The target is PTS sugar transporter subunit IIA from Ensifer.

Target sequence: MKHLANLDDSNCKEVDMLESPFFSPEEIITGLLATDVDRVLKAGSLVLAKAAGLPSEEILKAVRESEKLGSTANSAGVAIPHAFLRKLPEPLKLLILLRDPVIFNHDINVPVDVVIMLIWPTSRQNGFLPALARHSRIFRDPELLARLRAARDVTDVIVALGDHSRGTPTVRSGQGLSLR

Starting minibinder: MRRKRRDKRDLEQRLLDLADALVKLGDEDAEEIKFIAKIAFNKSKKLDDEDAIEILRMAIEFFERFMRRRR

Predicted complex (target, then binder):
């Protein structure tokens, strides 16, 4: 497993376990019922809009256009819809676990039930690609995905993410490391 | 501005060359490299030239760190 952006600058990158993607309870939706991609993105945009102080339609439009350029859905059932927004002051993220899978990419016709939405300020692009790479890598882990799919509530999700970052069972994870 | 557009095209080519070189190293990171390169390239097509240059530079720096580790 490689830790691209951090390995050359400090030796902490060899201990990637210290840099896990932490989601707070406000950044997690479990059991979302939606029948298509647009409804997933609309639901996520409403949540992100409150945190961003921006209209949800502005977020939805940007993420919809970005997904149209090339879907981020993969064969593991994960998608990372994302967008740059000029008025966004800080990056925001949201983990969405769908109750029923939704087809995100017609070309590969793969059902998706794990969605990570990332929105990023256009004026501060630093860190975007490392964050995208890190989330893609972590959410490729089949053991993590299995635990997320079995999660009954937000607490189960937080525990699963914490265990993944430390490789130990059922210990509370408090690490909300920034990518830069 | 015609200078920014030339700079953007130069960075696009350098990004593609770096990504190709890293993929040829043939390890587990190839899919991640392709994914990141695709995202950076797609974003650069939709951003103003100044913003596109910034994201291309970021991607190139990202991949150059990979290359240093592989040498």
């Amino acid at each position: 497993m490689k830790h691209l952006a951090n390995l050359d600058d400090s030796n902490c990158k060899e201990v990637d376990m210290l840099e896990s993607p932490f989601f707070s309870p406000e950044e997690i939706i479990t059991g979302l019922l939606a029948t298509d991609v647009d409804r997933v993105l609309k639901a996520g945009s409403l949540v992100l809009a409150k945190a961003a102080g921006l209209p949800s339609e502005e977020i939805l439009k940007a993420v919809r256009e970005s997904e149209k350029l090339g879907s981020t859905a993969n064969s593991a059932g994960v998608a990372i819809p994302h967008a740059f927004l000029r008025k966004l002051p800080e990056p925001l993220k949201l983990l969405i676990l769908l109750r029923d899978p939704v087809i995100f990419n017609h070309d590969i016709n793969v059902p998706v039930d794990v969605v990570i939405m990332l929105i990023w300020p256009t004026s501060r692009q630093n860190g975007f690609l490392p964050a995208l790479a890190r989330h893609s890598r972590i959410f490729r882990d089949p053991e993590l995905l299995a635990r997320l799919r079995a999660a009954r509530d937000v607490t189960d999700v937080i525990v699963a993410l914490g265990d993944h970052s430390r490789g130990t069972p059922t210990v509370r994870s408090g690490q909300g490391l920034s990518l830069r | 501005m015609r200078r920014k557009r030339r700079d953007k095209r130069d960075l696009e080519q350098r990004l593609l060359d770096l990504a190709d070189a890293l993929v040829k190293l043939g390890d587990e990171d190839a899919e991640e490299i392709k994914f990141i390169a695709k995202i950076a390239f797609n974003k650069s097509k939709k951003l103003d030239d100044e913003d596109a240059i910034e994201i291309l530079r970021m991607a190139i720096e990202f991949f150059e760190r990979f290359m240093r580790r592989r040498r």

Every structure and outcome described here was computed, and none was measured by experiment.

The first step placed phenylalanine at the binder's Lys43, threonine at Asp51 and Glu54, and isoleucine at Met58, which was predicted to loosen its grip relative to the starting design, the initial reference. Lys43, in helix 2, had hydrogen-bonded to target Ser66 and lain against His82 and Phe84. In helix 3, Asp51 had paired with target Arg86, while Glu54 and Met58 met Gln125. The variant could not be placed reliably, and no single substitution could be blamed.

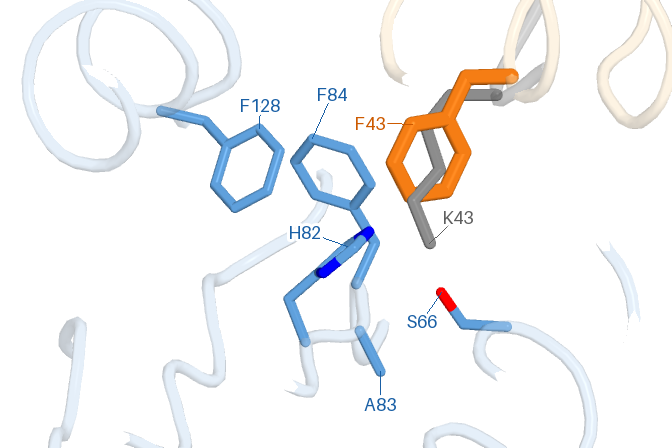
Phenylalanine in place of Lys43 near target Ser66, His82 and Phe84, with the old side chain gray, the new one orange and target residues blue. These views use one predicted model apiece and draw its polar contacts as dashes; some don't hold up in repeat predictions, and the text doesn't count them.

With glutamate in place of Phe35 and isoleucine in place of Arg65, the binder was predicted to perform worse than the reference. Phe35, in helix 2, had rested on target Thr72, Leu132 and Ser136, whereas Arg65 had no lasting contact. No dependable pose emerged, plausibly because a charge had replaced a ring that covered nonpolar surface.

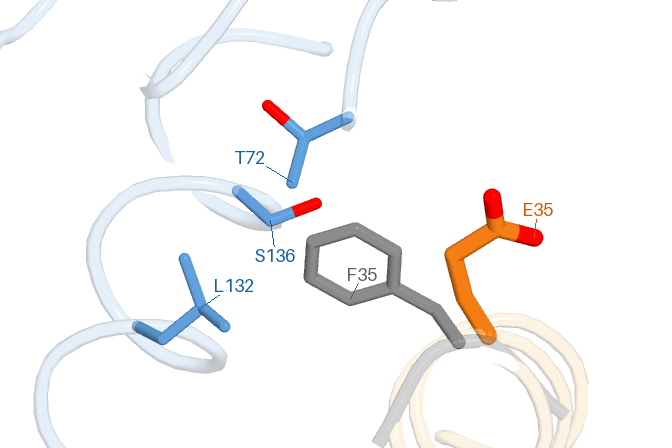
Glutamate in place of Phe35, with target Thr72, Leu132 and Ser136.

Methionine in place of Arg65, on its own, brought neither gain nor loss in computed binding. The new helix 3 side chain only grazed target Leu177. The arginine thus seemed dispensable, casting further suspicion on Glu35 in the previous step.

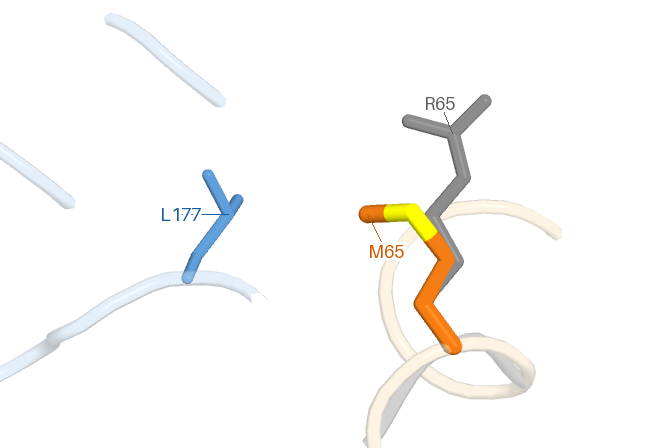
Methionine in place of Arg65 near target Leu177, with the old binder laid onto the new pose.

Asparagine in place of both Asp48 and Ile55, with alanine for Glu54 and glutamine for Ala59, was expected to weaken binding. Asp48, in the loop before helix 3, had formed a salt bridge with target Arg86. Ile55 had leaned on target Phe84, and Ala59 had brushed Leu129. The complex became uncertain, perhaps through the lost charge pair or the polar groups brought to hydrophobic surface.

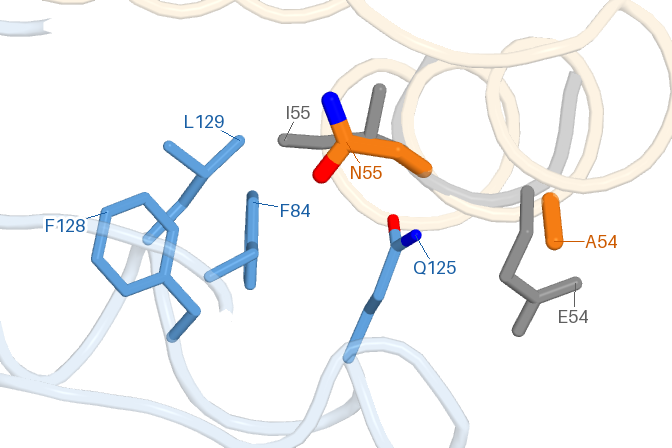
Asparagine for Ile55 and alanine for Glu54, laid onto the earlier pose beside target Phe84, Gln125, Phe128 and Leu129.

Grafting tyrosine in place of Ile39 and isoleucine in place of Asn42 onto the reference loosened its predicted grip. Ile39 had fitted against target His82, Phe128 and Leu132, while Asn42, one turn along helix 2, scarcely reached Leu69. Tyrosine may have been too bulky for that site, though no trustworthy pose was available to show it.

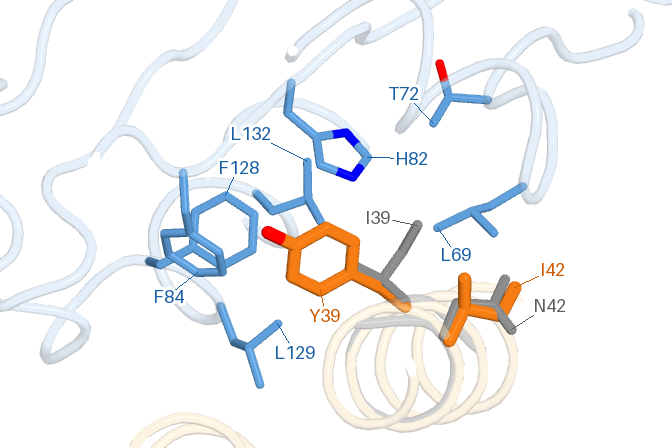
Tyrosine for Ile39 and isoleucine for Asn42, laid onto the earlier pose near target Leu69, His82, Phe128 and Leu132.

A variant with leucine in place of Ile36 and threonine in place of Ile55 fared worse than the reference in the prediction. Ile36, in helix 2, had covered target Leu129, Leu132 and Ala133. The binding mode was again unresolved. Leucine preserves hydrophobic bulk, so the smaller, more polar threonine, at a position that had faced target Phe84, was the likelier cause.

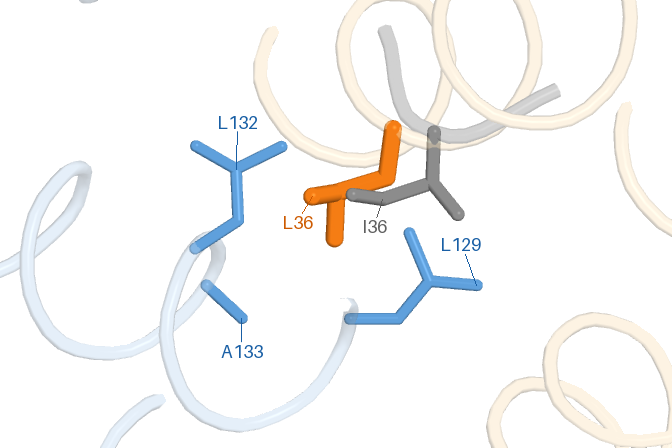
Leucine in place of Ile36, with target Leu129, Leu132 and Ala133.

Isoleucine in place of Lys46, together with serine in place of Asp51, was predicted to bind better and became the reference. Ile46, at the end of helix 2, kept the contact with target Leu69, a nonpolar partner that probably suited it better than lysine. Ser51 gave up the salt bridge to target Arg86 and lightly touched Gln125, while target Leu129 passed from the binder's Met58 to Ile55. The contribution of each substitution remained unknown.

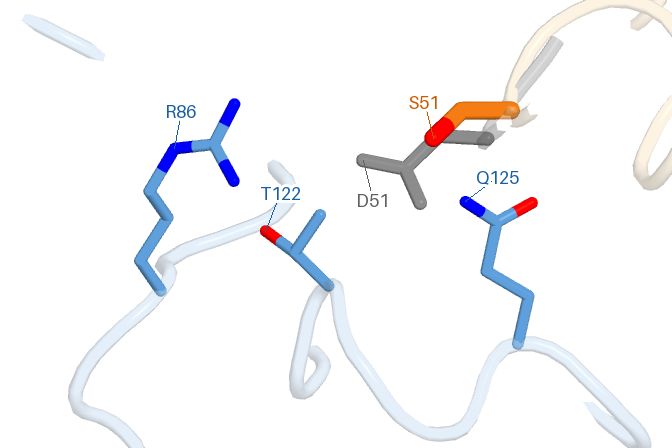
Serine in place of Asp51, with target Arg86, Thr122 and Gln125.

Isoleucine in place of Glu32 was expected to strengthen binding, and it was carried forward. The helix 2 glutamate had touched target Ala133 and paired with Arg137. Isoleucine lay against both, and against Ser136 too. Covering this surface, presumably including the arginine's hydrocarbon stem, appeared to be worth more than an exposed salt bridge.

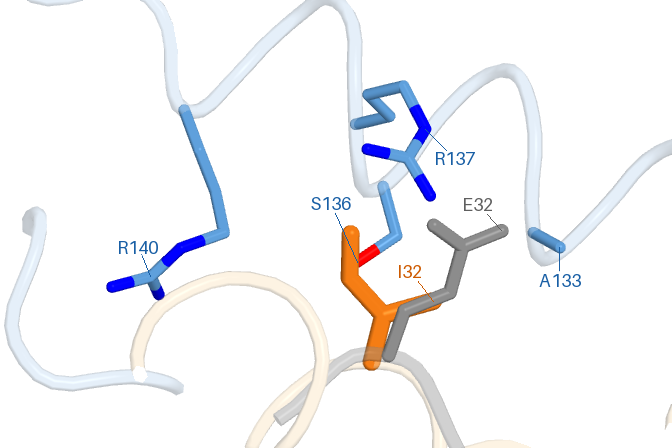
Isoleucine in place of Glu32, with target Ala133, Ser136, Arg137 and Arg140.

Introducing glutamate for Asp29, valine for Ile39, glutamine for Glu54 and tyrosine for Met58 improved the modelled grip, and all four entered the reference. The longer loop residue Glu29 paired with target Arg140 as well as Arg137. Val39 retained its predecessor's partners, Gln54 skimmed target Gln125, and Tyr58 extended from Gln125 to Asn126. These additions may have outweighed Ile55 losing target Phe84 and Phe128, but none was tested alone.

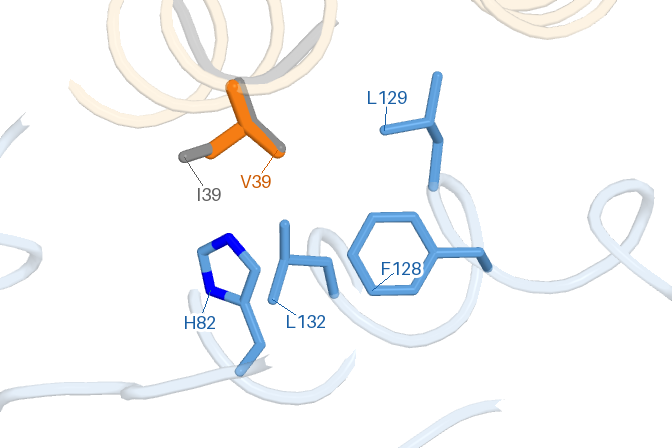
Valine in place of Ile39, with target His82, Phe128, Leu129 and Leu132.

Tyrosine in place of Phe62 performed on par with the reference in the prediction and was not retained. Both rings, projecting from helix 3, sat on target Pro130 and Ala133, and the added hydroxyl found no evident partner.

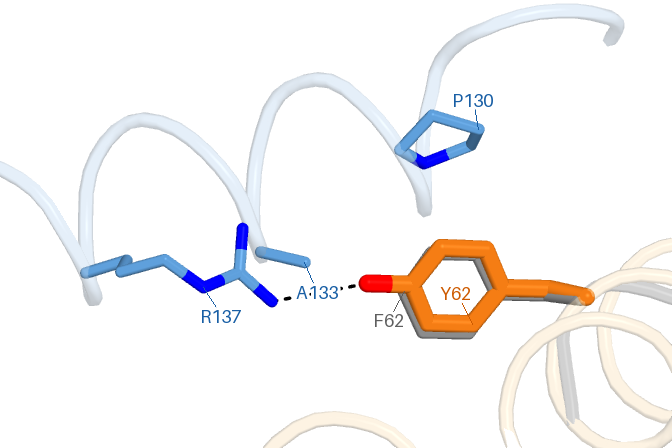
Tyrosine in place of Phe62 beside target Pro130, Ala133 and Arg137, with the old binder laid onto the new pose.

Leucine in place of Phe41 offered no computed gain or loss, so the reference stood. Although this position lay in helix 2, neither side chain engaged the target consistently.

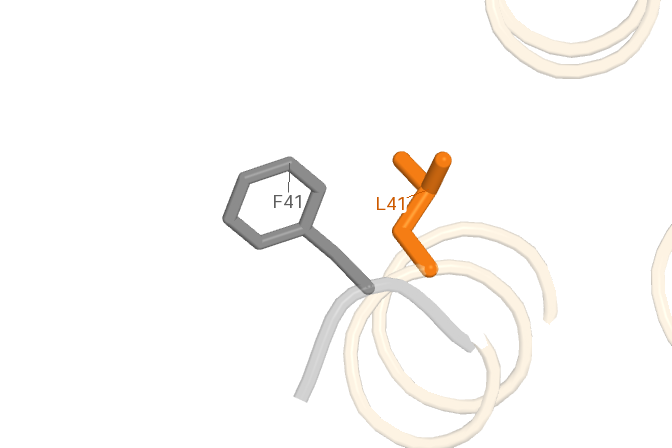
Leucine in place of Phe41, with no target residue close enough to be drawn.

Valine in place of Ala59 was expected to weaken binding greatly and was discarded. Both residues made only slight contact with target Leu129, while the binder's Tyr58 shifted from target Gln125 to Pro130 and Asn42 gained Leu69. These changes hardly explained so large an effect; the branched side chain may have disturbed helix 3 or its packing.

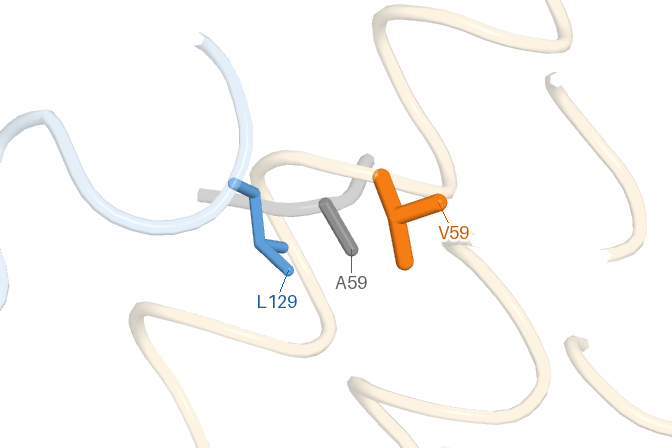
Valine in place of Ala59, with target Leu129.

Grafting leucine in place of Ile36 and histidine in place of Tyr58 onto the reference left its predicted grip about the same, and neither was kept. Leu36 held target Leu132 and Ala133 but lost Leu129, while His58 preserved the contacts with Gln125 and Asn126. This tolerance of Leu36 suggested again that Thr55 had caused the earlier setback.

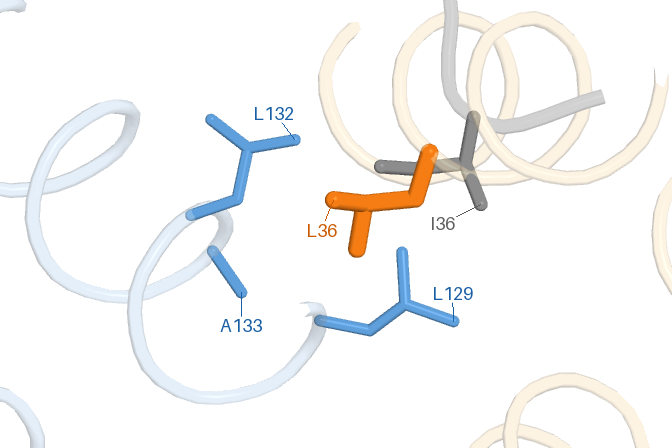
Leucine in place of Ile36, with target Leu129, Leu132 and Ala133.

A variant with tryptophan in place of both Glu28 and Ile32, serine for Lys38 and tyrosine for Lys43 was predicted to perform far worse than the reference. Trp28, in the loop, reached target Arg137, Trp32 added hydrogen bonds to Ser136 and the Ala133 backbone, and Tyr43 gained His82 and Phe128. However, Ser38 lacked the lysine's hydrogen bond to the backbone of target Ser71, and Ile36 lost Leu129. Those losses, or crowding by the new rings, may have outweighed the extra contacts.

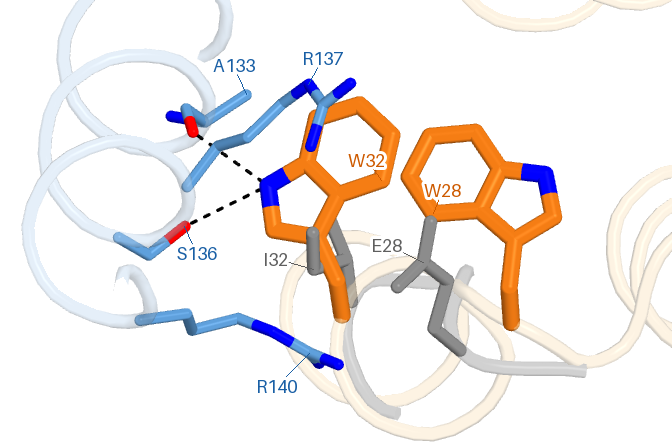
Tryptophan in place of Ile32 and Glu28, with target Ala133, Ser136, Arg137 and Arg140.

Asparagine in place of Gln54, with lysine in place of Phe62, was computed to bind worse and was dropped. Position 54 still only skimmed target Gln125, but Lys62 left Pro130 and Ala133 to hydrogen-bond with the backbone of target Leu177. The binder's Ile46 and Tyr58 also lost their former partners, suggesting that the ring had helped to seat the binder.

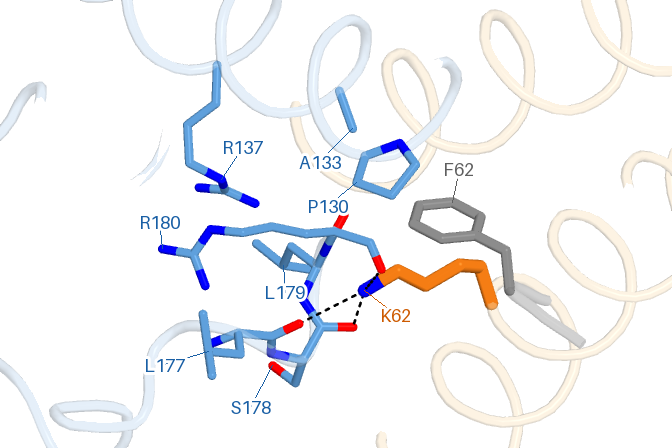
Lysine in place of Phe62, with target Pro130, Ala133, Arg137 and Leu177 through Arg180.

Glutamine in place of Lys43 and leucine in place of Ile55 were expected to strengthen binding, and the pair was adopted. Gln43 kept the hydrogen bond to target Ser66 and the contact with Phe84, and added His82. Leu55 held target Leu129, recovered Phe84 and made a backbone hydrogen bond to Gln125. The binder's Ile46 spread onto target Glu65 and Ser66, although Phe62 lost Ala133. A closer joint fit around target Phe84 was a plausible explanation.

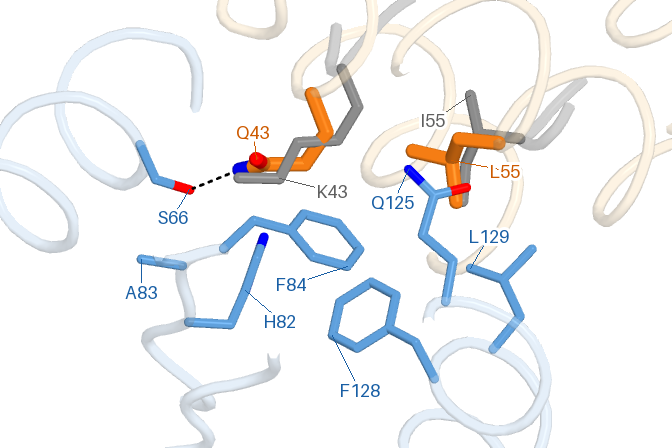
Leucine for Ile55 and glutamine for Lys43, with target Ser66, His82, Phe84, Gln125 and Leu129.

This variant was the best overall, with a confidently modelled interface and far better predicted binding than the starting design.

Final minibinder: MRRKRRDKRDLEQRLLDLADALVKLGDEEAEIIKFIAKVAFNQSKILDDESAIQLLRYAIEFFERFMRRRR

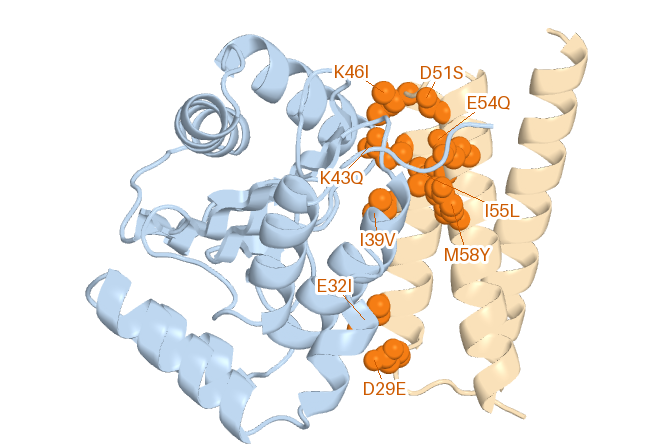
The final complex, with the target pale blue, the binder pale orange and side chains that differ from the start as orange spheres.

For this target, the predictions favored a hydrophobic face on binder helix 2: Phe35, Ile36 and a compact Val39 around target Leu132, flanked by Ile32 near Ala133 and Ile46 on Leu69. Helix 3 was best served by Leu55 against target Phe84 and Leu129, rings at 58 and 62, and alanine at 59. Polar support came from Glu29 and Asp48, paired with target Arg137 and Arg86, and from Lys38 and Gln43, hydrogen-bonded to target Ser71 and Ser66.

The clearest thing to avoid was valine at binder position 59. Charges at 35 or 62, small polar residues at 55, and large rings at 32, 39 or 43 were also disfavored, though only in combination with other substitutions. Throughout, nonpolar side chains of suitable size appeared to matter more than additional contacts or salt bridges alone.